# Nanobody edits against a CsbD-like protein

The target is a bacterial CsbD-like domain-containing protein.

Target sequence: MDWNRVEGNWKQIKGKVKEQWGKLTDDDLDVIAGKRDQLEGKIQERYGLEKDRAKRDVDDWYGRQQWLD

Starting nanobody, numbered sequentially along the chain: QVQLVESGGGLVQAGGSLRLSCAASGRTDDPLSYGWYRQAPGKQRELVAAIDVVGSTKYGDFVKGRFTISRGNAKNTVYLQMNSLSVEDTAVYYCAAADFVVPLKVEVRPSYFDYWGQGTQVTVSS

All structures and outcomes here are computed predictions, with no binding measurements behind them.

## Mutant 1

Is binding worse or better with glycine in place of the binder's Pro103?

Prediction: Worse. This CDR3 proline rests against target Gln20, and with glycine the binder has no reliable placement. Losing the ring probably costs both that contact and some loop stiffness. The starting design remains the incumbent, the best so far.

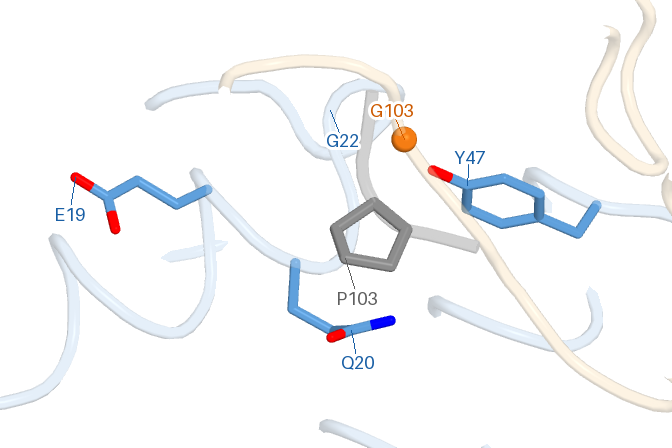
Glycine in place of Pro103, overlaid on the earlier pose near target Glu19 and Gln20, with the old residue gray, the new orange and the target's blue. The close-ups each come from a single predicted structure, whose polar contacts are dashed; the text counts only contacts that most of the models share.

## Mutant 2

Is aspartate in place of the binder's Pro31 worth having?

Prediction: Not for binding, which is expected to stay about the same. This CDR1 position keeps its backbone hydrogen bond to target Arg53 and adds a salt bridge to it, while binder Ser56 gains a hydrogen bond to target Lys23. However, binder Asp30 loses its salt bridge to target Arg56, and binder Arg27 nears the like charge of target Arg53. These changes plausibly cancel, and proline stays.

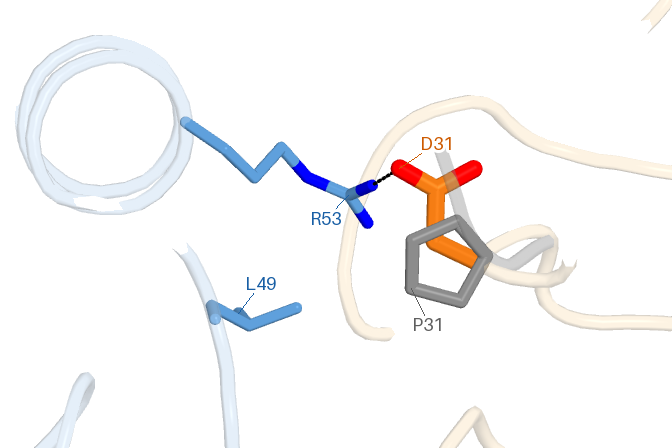
Aspartate in place of Pro31, beside target Leu49 and Arg53.

## Mutant 3

What verdict would you give a binder with alanine in place of Val54 and arginine in place of Asp99?

Prediction: Very favourable; modelled binding rises sharply. In CDR2, alanine touches target Lys23 and Tyr47 as valine does. In CDR3, arginine keeps the backbone hydrogen bond to target Arg53. The new contacts come from their neighbours: binder Val53 meets target Leu49, and binder Phe100 meets target Arg56. The loops may be settling more snugly, though neither edit can be credited alone. Both carry forward.

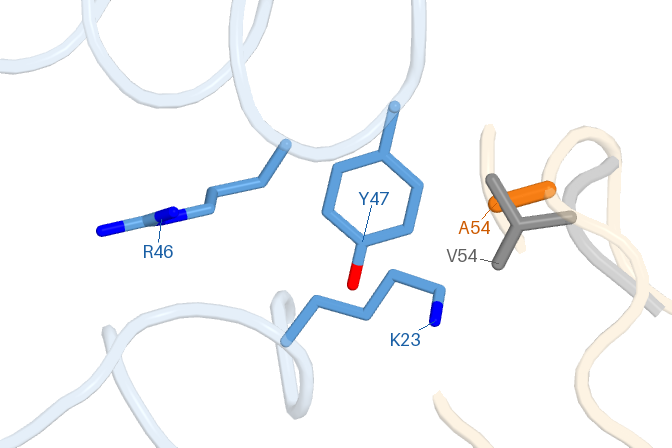
Alanine in place of Val54, beside target Lys23, Arg46 and Tyr47.

## Mutant 4

Were the binder to carry lysine in place of Arg99, how would it fare?

Prediction: Likely far worse than the incumbent. Lysine retains the positive charge and the backbone hydrogen bond to target Arg53, so the contacts do not explain the drop. Arginine's broad, flat tip may help shape the loop, and it stays.

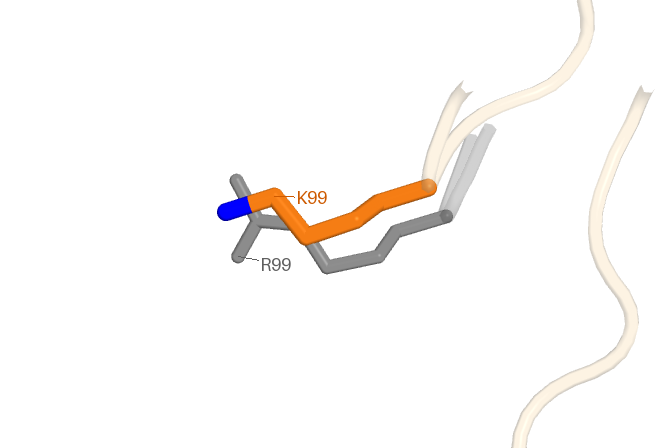
Lysine in place of Arg99, with no target residue near enough to draw.

## Mutant 5

Should isoleucine in place of the binder's Asp30 be avoided?

Prediction: Yes, computed binding drops steeply. This CDR1 aspartate forms a salt bridge with Arg56 on a target helix. Isoleucine cannot pair with that charge, which may be why no dependable complex emerges.

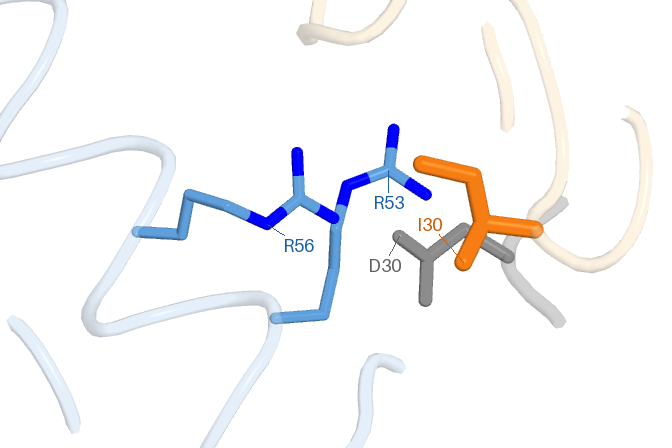
Isoleucine in place of Asp30, with target Arg53 and Arg56.

## Mutant 6

Is binding worse or better with tyrosine in place of the binder's Arg99?

Prediction: Far worse. The incumbent has a backbone hydrogen bond here to target Arg53, whereas the mutant cannot be placed with confidence. Tyrosine has the same backbone atoms, so the result again suggests a structural role for arginine's side chain.

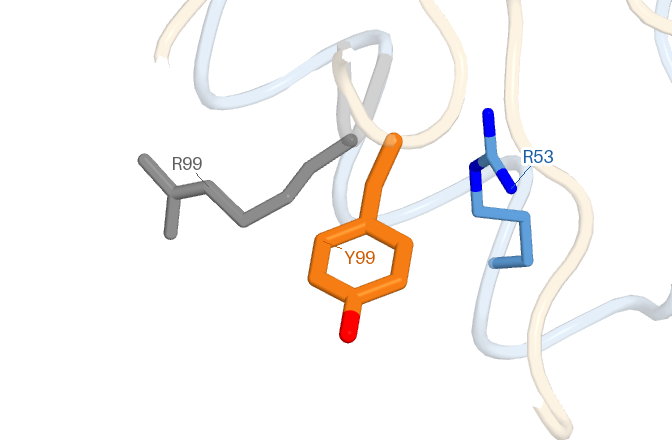
Tyrosine in place of Arg99, overlaid on the earlier pose near target Arg53.

## Mutant 7

Is it worth giving the binder isoleucine in place of Val101 and glycine in place of Pro103?

Prediction: Probably not; binding is predicted to fall a long way. Binder Val101, in CDR3, nestles against target Trp21 and Tyr47 and makes backbone hydrogen bonds to target Gln20 and Asp57. Binder Pro103 also touches that glutamine. With both edited, the docking is uncertain. Glycine is already unfavourable alone, and isoleucine's share is unclear.

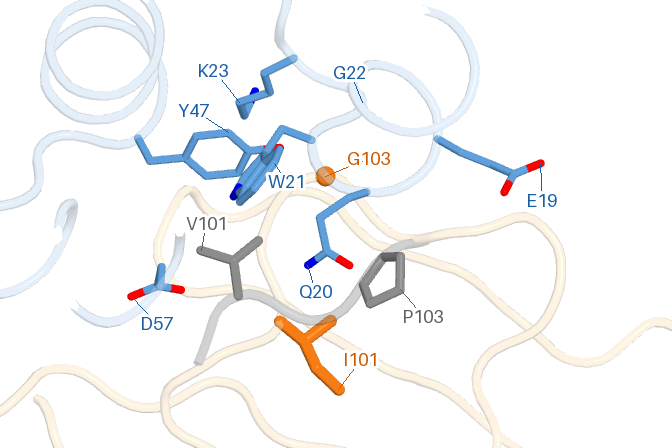
Isoleucine in place of Val101 and glycine in place of Pro103, overlaid on the earlier pose near target Gln20, Trp21 and Tyr47.

## Mutant 8

What verdict would you give lysine in place of the binder's Val101?

Prediction: Very unfavourable; expected binding falls sharply. Valine's small, nonpolar side chain suits the aromatic surfaces of target Trp21 and Tyr47. Lysine yields no convincing bound arrangement, probably because a long, charged side chain is costly to bury there.

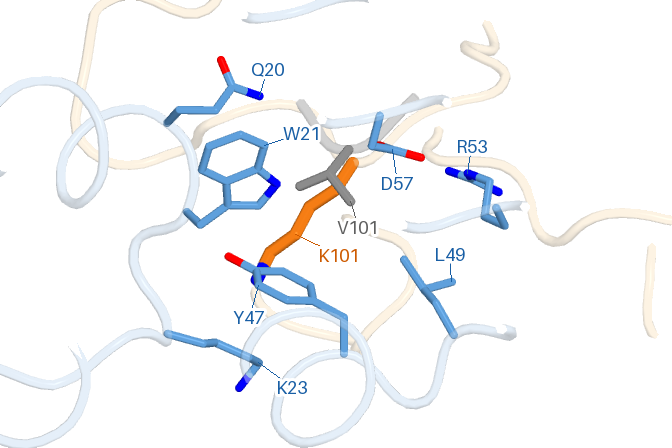
Lysine in place of Val101, overlaid on the earlier pose near target Trp21, Tyr47 and Asp57.

## Mutant 9

Were the binder to carry tryptophan in place of Pro31, how would it fare?

Prediction: Likely much worse than the incumbent. Proline's backbone accepts a hydrogen bond from target Arg53, while tryptophan leaves the binding mode unresolved. Since aspartate is tolerated here in the starting design, bulk seems a likelier problem than the loss of proline itself.

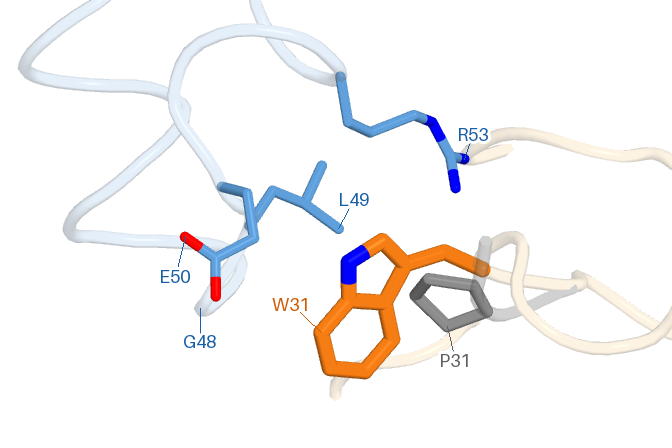
Tryptophan in place of Pro31, overlaid on the earlier pose near target Leu49, Glu50 and Arg53.

## Mutant 10

Should histidine in place of the binder's Phe100 be avoided?

Prediction: Yes, modelled binding drops heavily. This CDR3 phenylalanine lies along a target helix, against Arg56, Asp57 and Asp60. The smaller, more polar histidine may cover that surface poorly, and it gives no trustworthy placement.

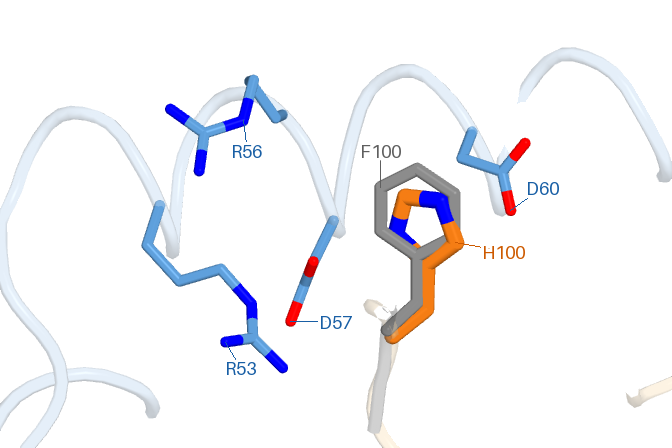
Histidine in place of Phe100, with target Arg56, Asp57 and Asp60.

## Mutant 11

Is binding worse or better with proline in place of the binder's Val53?

Prediction: Better. Valine at this CDR2 position touches target Tyr47 and Leu49. Proline keeps only the leucine contact, but binder Pro31 now reaches that leucine too. Proline may steady the loop and improve the nonpolar fit around it. The edit joins the incumbent.

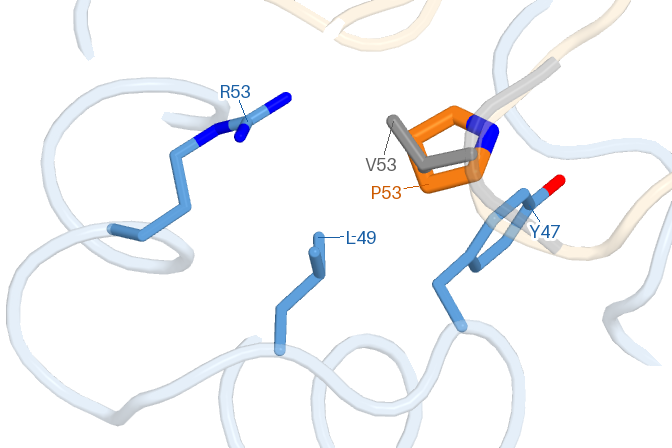
Proline in place of Val53, beside target Tyr47, Leu49 and Arg53.

## Mutant 12

Is tryptophan in place of the binder's Ser56 worth having?

Prediction: Probably not; a large loss of binding is predicted. This CDR2 serine only grazes target Lys23, and with tryptophan no clear docking emerges. There may be too little room for a large ring beside this target loop.

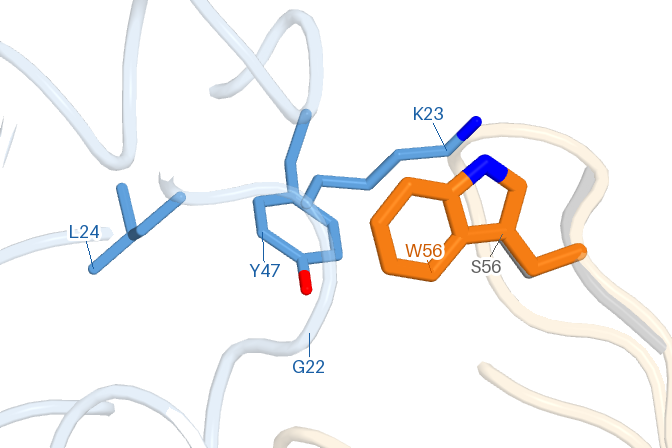
Tryptophan in place of Ser56, overlaid on the earlier pose near target Gly22, Lys23 and Leu24.

## Mutant 13

What verdict would you give tyrosine in place of the binder's Phe100?

Prediction: Very unfavourable; computed binding goes far down. The binder shifts, and the ring leaves target Arg56, Asp57 and Asp60 without finding a lasting partner. Binder Asp30 loses its salt bridge, and binder Pro31 loses its hold on target Leu49 and Arg53. Like histidine, tyrosine adds polarity, and its hydroxyl may not fit the original site.

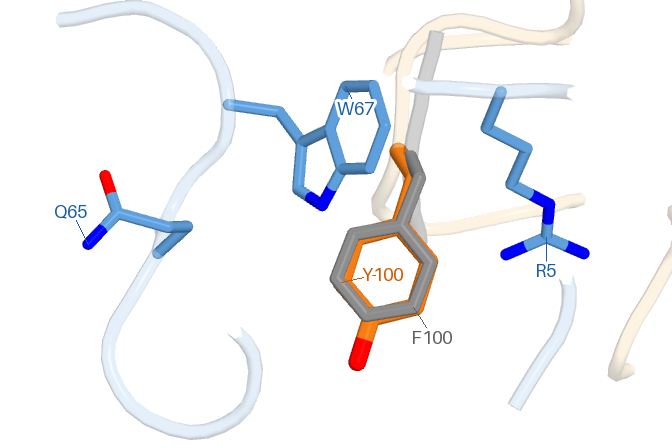
Tyrosine in place of Phe100, with the old binder overlaid on the new pose near target Arg5, Gln65 and Trp67.

## Mutant 14

Were the binder to carry histidine in place of Arg99 and arginine in place of Pro103, how would it fare?

Prediction: Likely far worse than the incumbent. The original residues supply a backbone hydrogen bond to target Arg53 and a contact with target Gln20, and the mutant has no reliable placement. Both positions are sensitive to other edits, so either could be responsible.

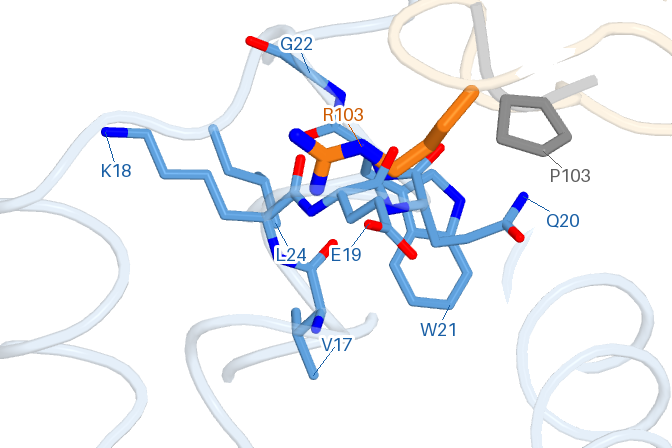
Arginine in place of Pro103, overlaid on the earlier pose near target Glu19, Gln20 and Trp21.

## Mutant 15

Should serine in place of the binder's Ala98 be avoided?

Prediction: No, it boosts predicted binding. Neither residue at this CDR3 position touches the target consistently, so the contacts leave the gain unexplained. The hydroxyl might support the loop from within. Serine carries forward.

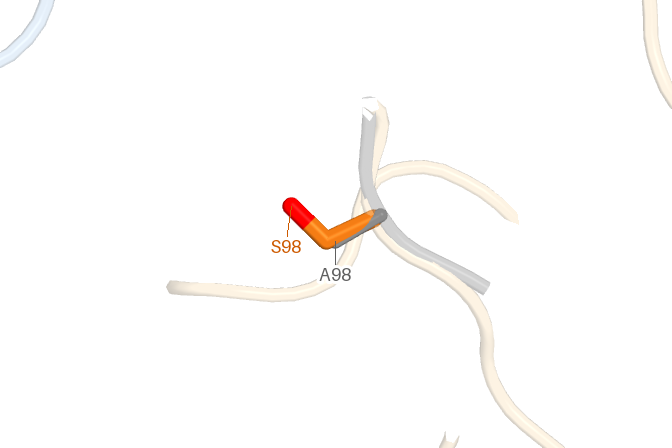
Serine in place of Ala98, with no target residue near enough to draw.

## Mutant 16

With Pro53 and Ser98 now in the binder, is binding worse or better with histidine in place of Phe100?

Prediction: Worse, though less severely than in mutant 10. Histidine keeps phenylalanine's contacts with target Asp57 and Asp60 but loses target Arg56, consistent with a smaller ring covering less of the helix. Phenylalanine stays.

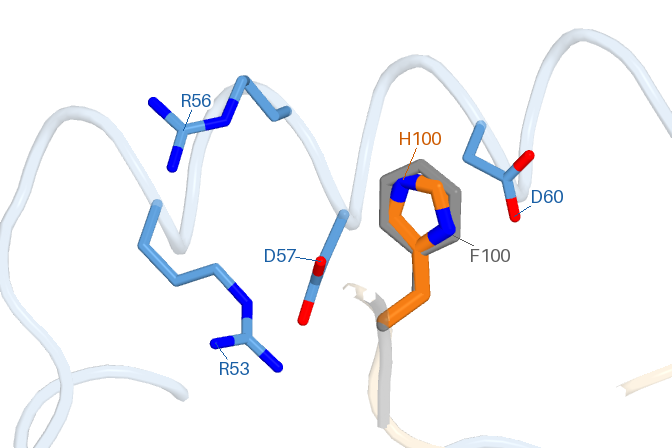
Histidine in place of Phe100, with target Arg53, Arg56, Asp57 and Asp60.

## Mutant 17

Is it worth giving the binder histidine in place of Phe100 and isoleucine in place of Val101?

Prediction: Probably not; binding is predicted to fall. Isoleucine keeps valine's contacts and also presses against target Leu49 and Asp57, while binder Ser56 gains a hydrogen bond to target Lys23. However, histidine touches only target Asp60, and binder Pro53 loses target Leu49. The larger isoleucine may be taking contacts from its neighbours, and it does not rescue histidine.

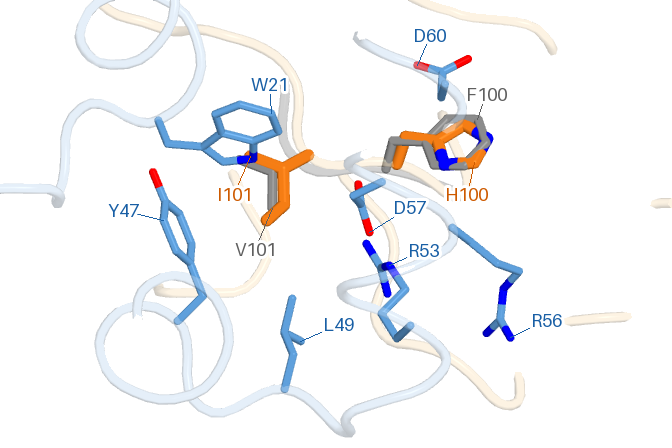
Histidine in place of Phe100 and isoleucine in place of Val101, with target Trp21, Tyr47, Leu49, Asp57 and Asp60.

## Mutant 18

What verdict would you give a binder with arginine in place of Leu104 and proline in place of Tyr112?

Prediction: Very unfavourable; expected binding drops steeply. In CDR3, the leucine has no persistent target contact and the tyrosine only brushes target Arg64, yet the mutant cannot be docked reliably. A distorted loop is one possible cause, but the two edits' effects cannot be separated.

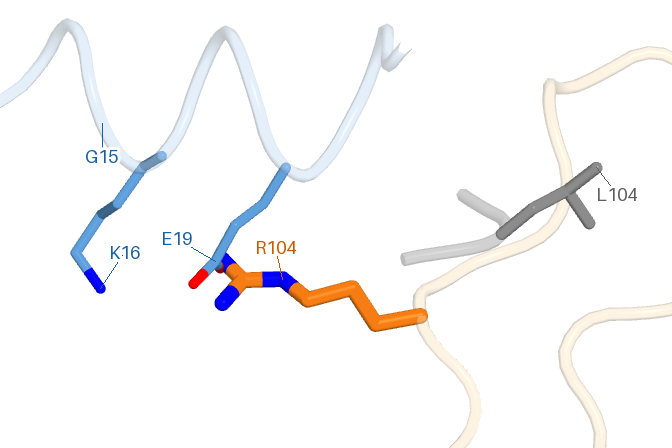
Arginine in place of Leu104, overlaid on the earlier pose near target Gly15, Lys16 and Glu19.

## What this target wants

The best design is mutant 15, predicted to bind far better than the start. It carries proline in place of Val53, alanine in place of Val54, serine in place of Ala98 and arginine in place of Asp99.

Final sequence: QVQLVESGGGLVQAGGSLRLSCAASGRTDDPLSYGWYRQAPGKQRELVAAIDPAGSTKYGDFVKGRFTISRGNAKNTVYLQMNSLSVEDTAVYYCAASRFVVPLKVEVRPSYFDYWGQGTQVTVSS

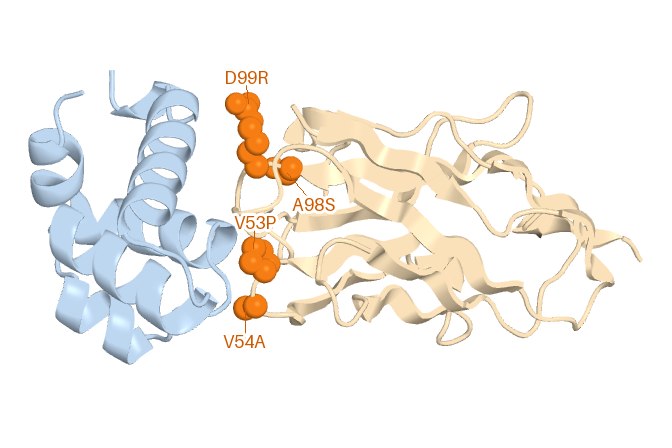
The final complex, with the target pale blue, the binder pale orange and side chains that differ from the start as orange spheres.

The predictions favour an interface centred on the binder's CDR3. Phe100 lays a nonpolar ring along target Arg56, Asp57 and Asp60. Compact, hydrophobic Val101 meets target Trp21 and Tyr47 and anchors the loop through backbone hydrogen bonds, while rigid Pro103 sits against target Gln20. Binder Lys105 and Val106, neither of them varied, extend the contact to target Gly22 and Glu19. Serine at 98 and arginine at 99 are preferred, perhaps for loop shape.

In CDR1, the predictions favour acidic Asp30 opposite target Arg56 and a small residue at 31 whose backbone bonds to target Arg53. In CDR2, compact Pro53 and Ala54 suit the patch formed by target Leu49, Tyr47 and Lys23.

The predictions argue against tryptophan at binder positions 31 and 56, polar rings at 100, lysine at 101, glycine at 103 and loss of the charge at 30. Even a conservative edit, such as lysine in place of Arg99 or tyrosine in place of Phe100, can carry a large predicted cost.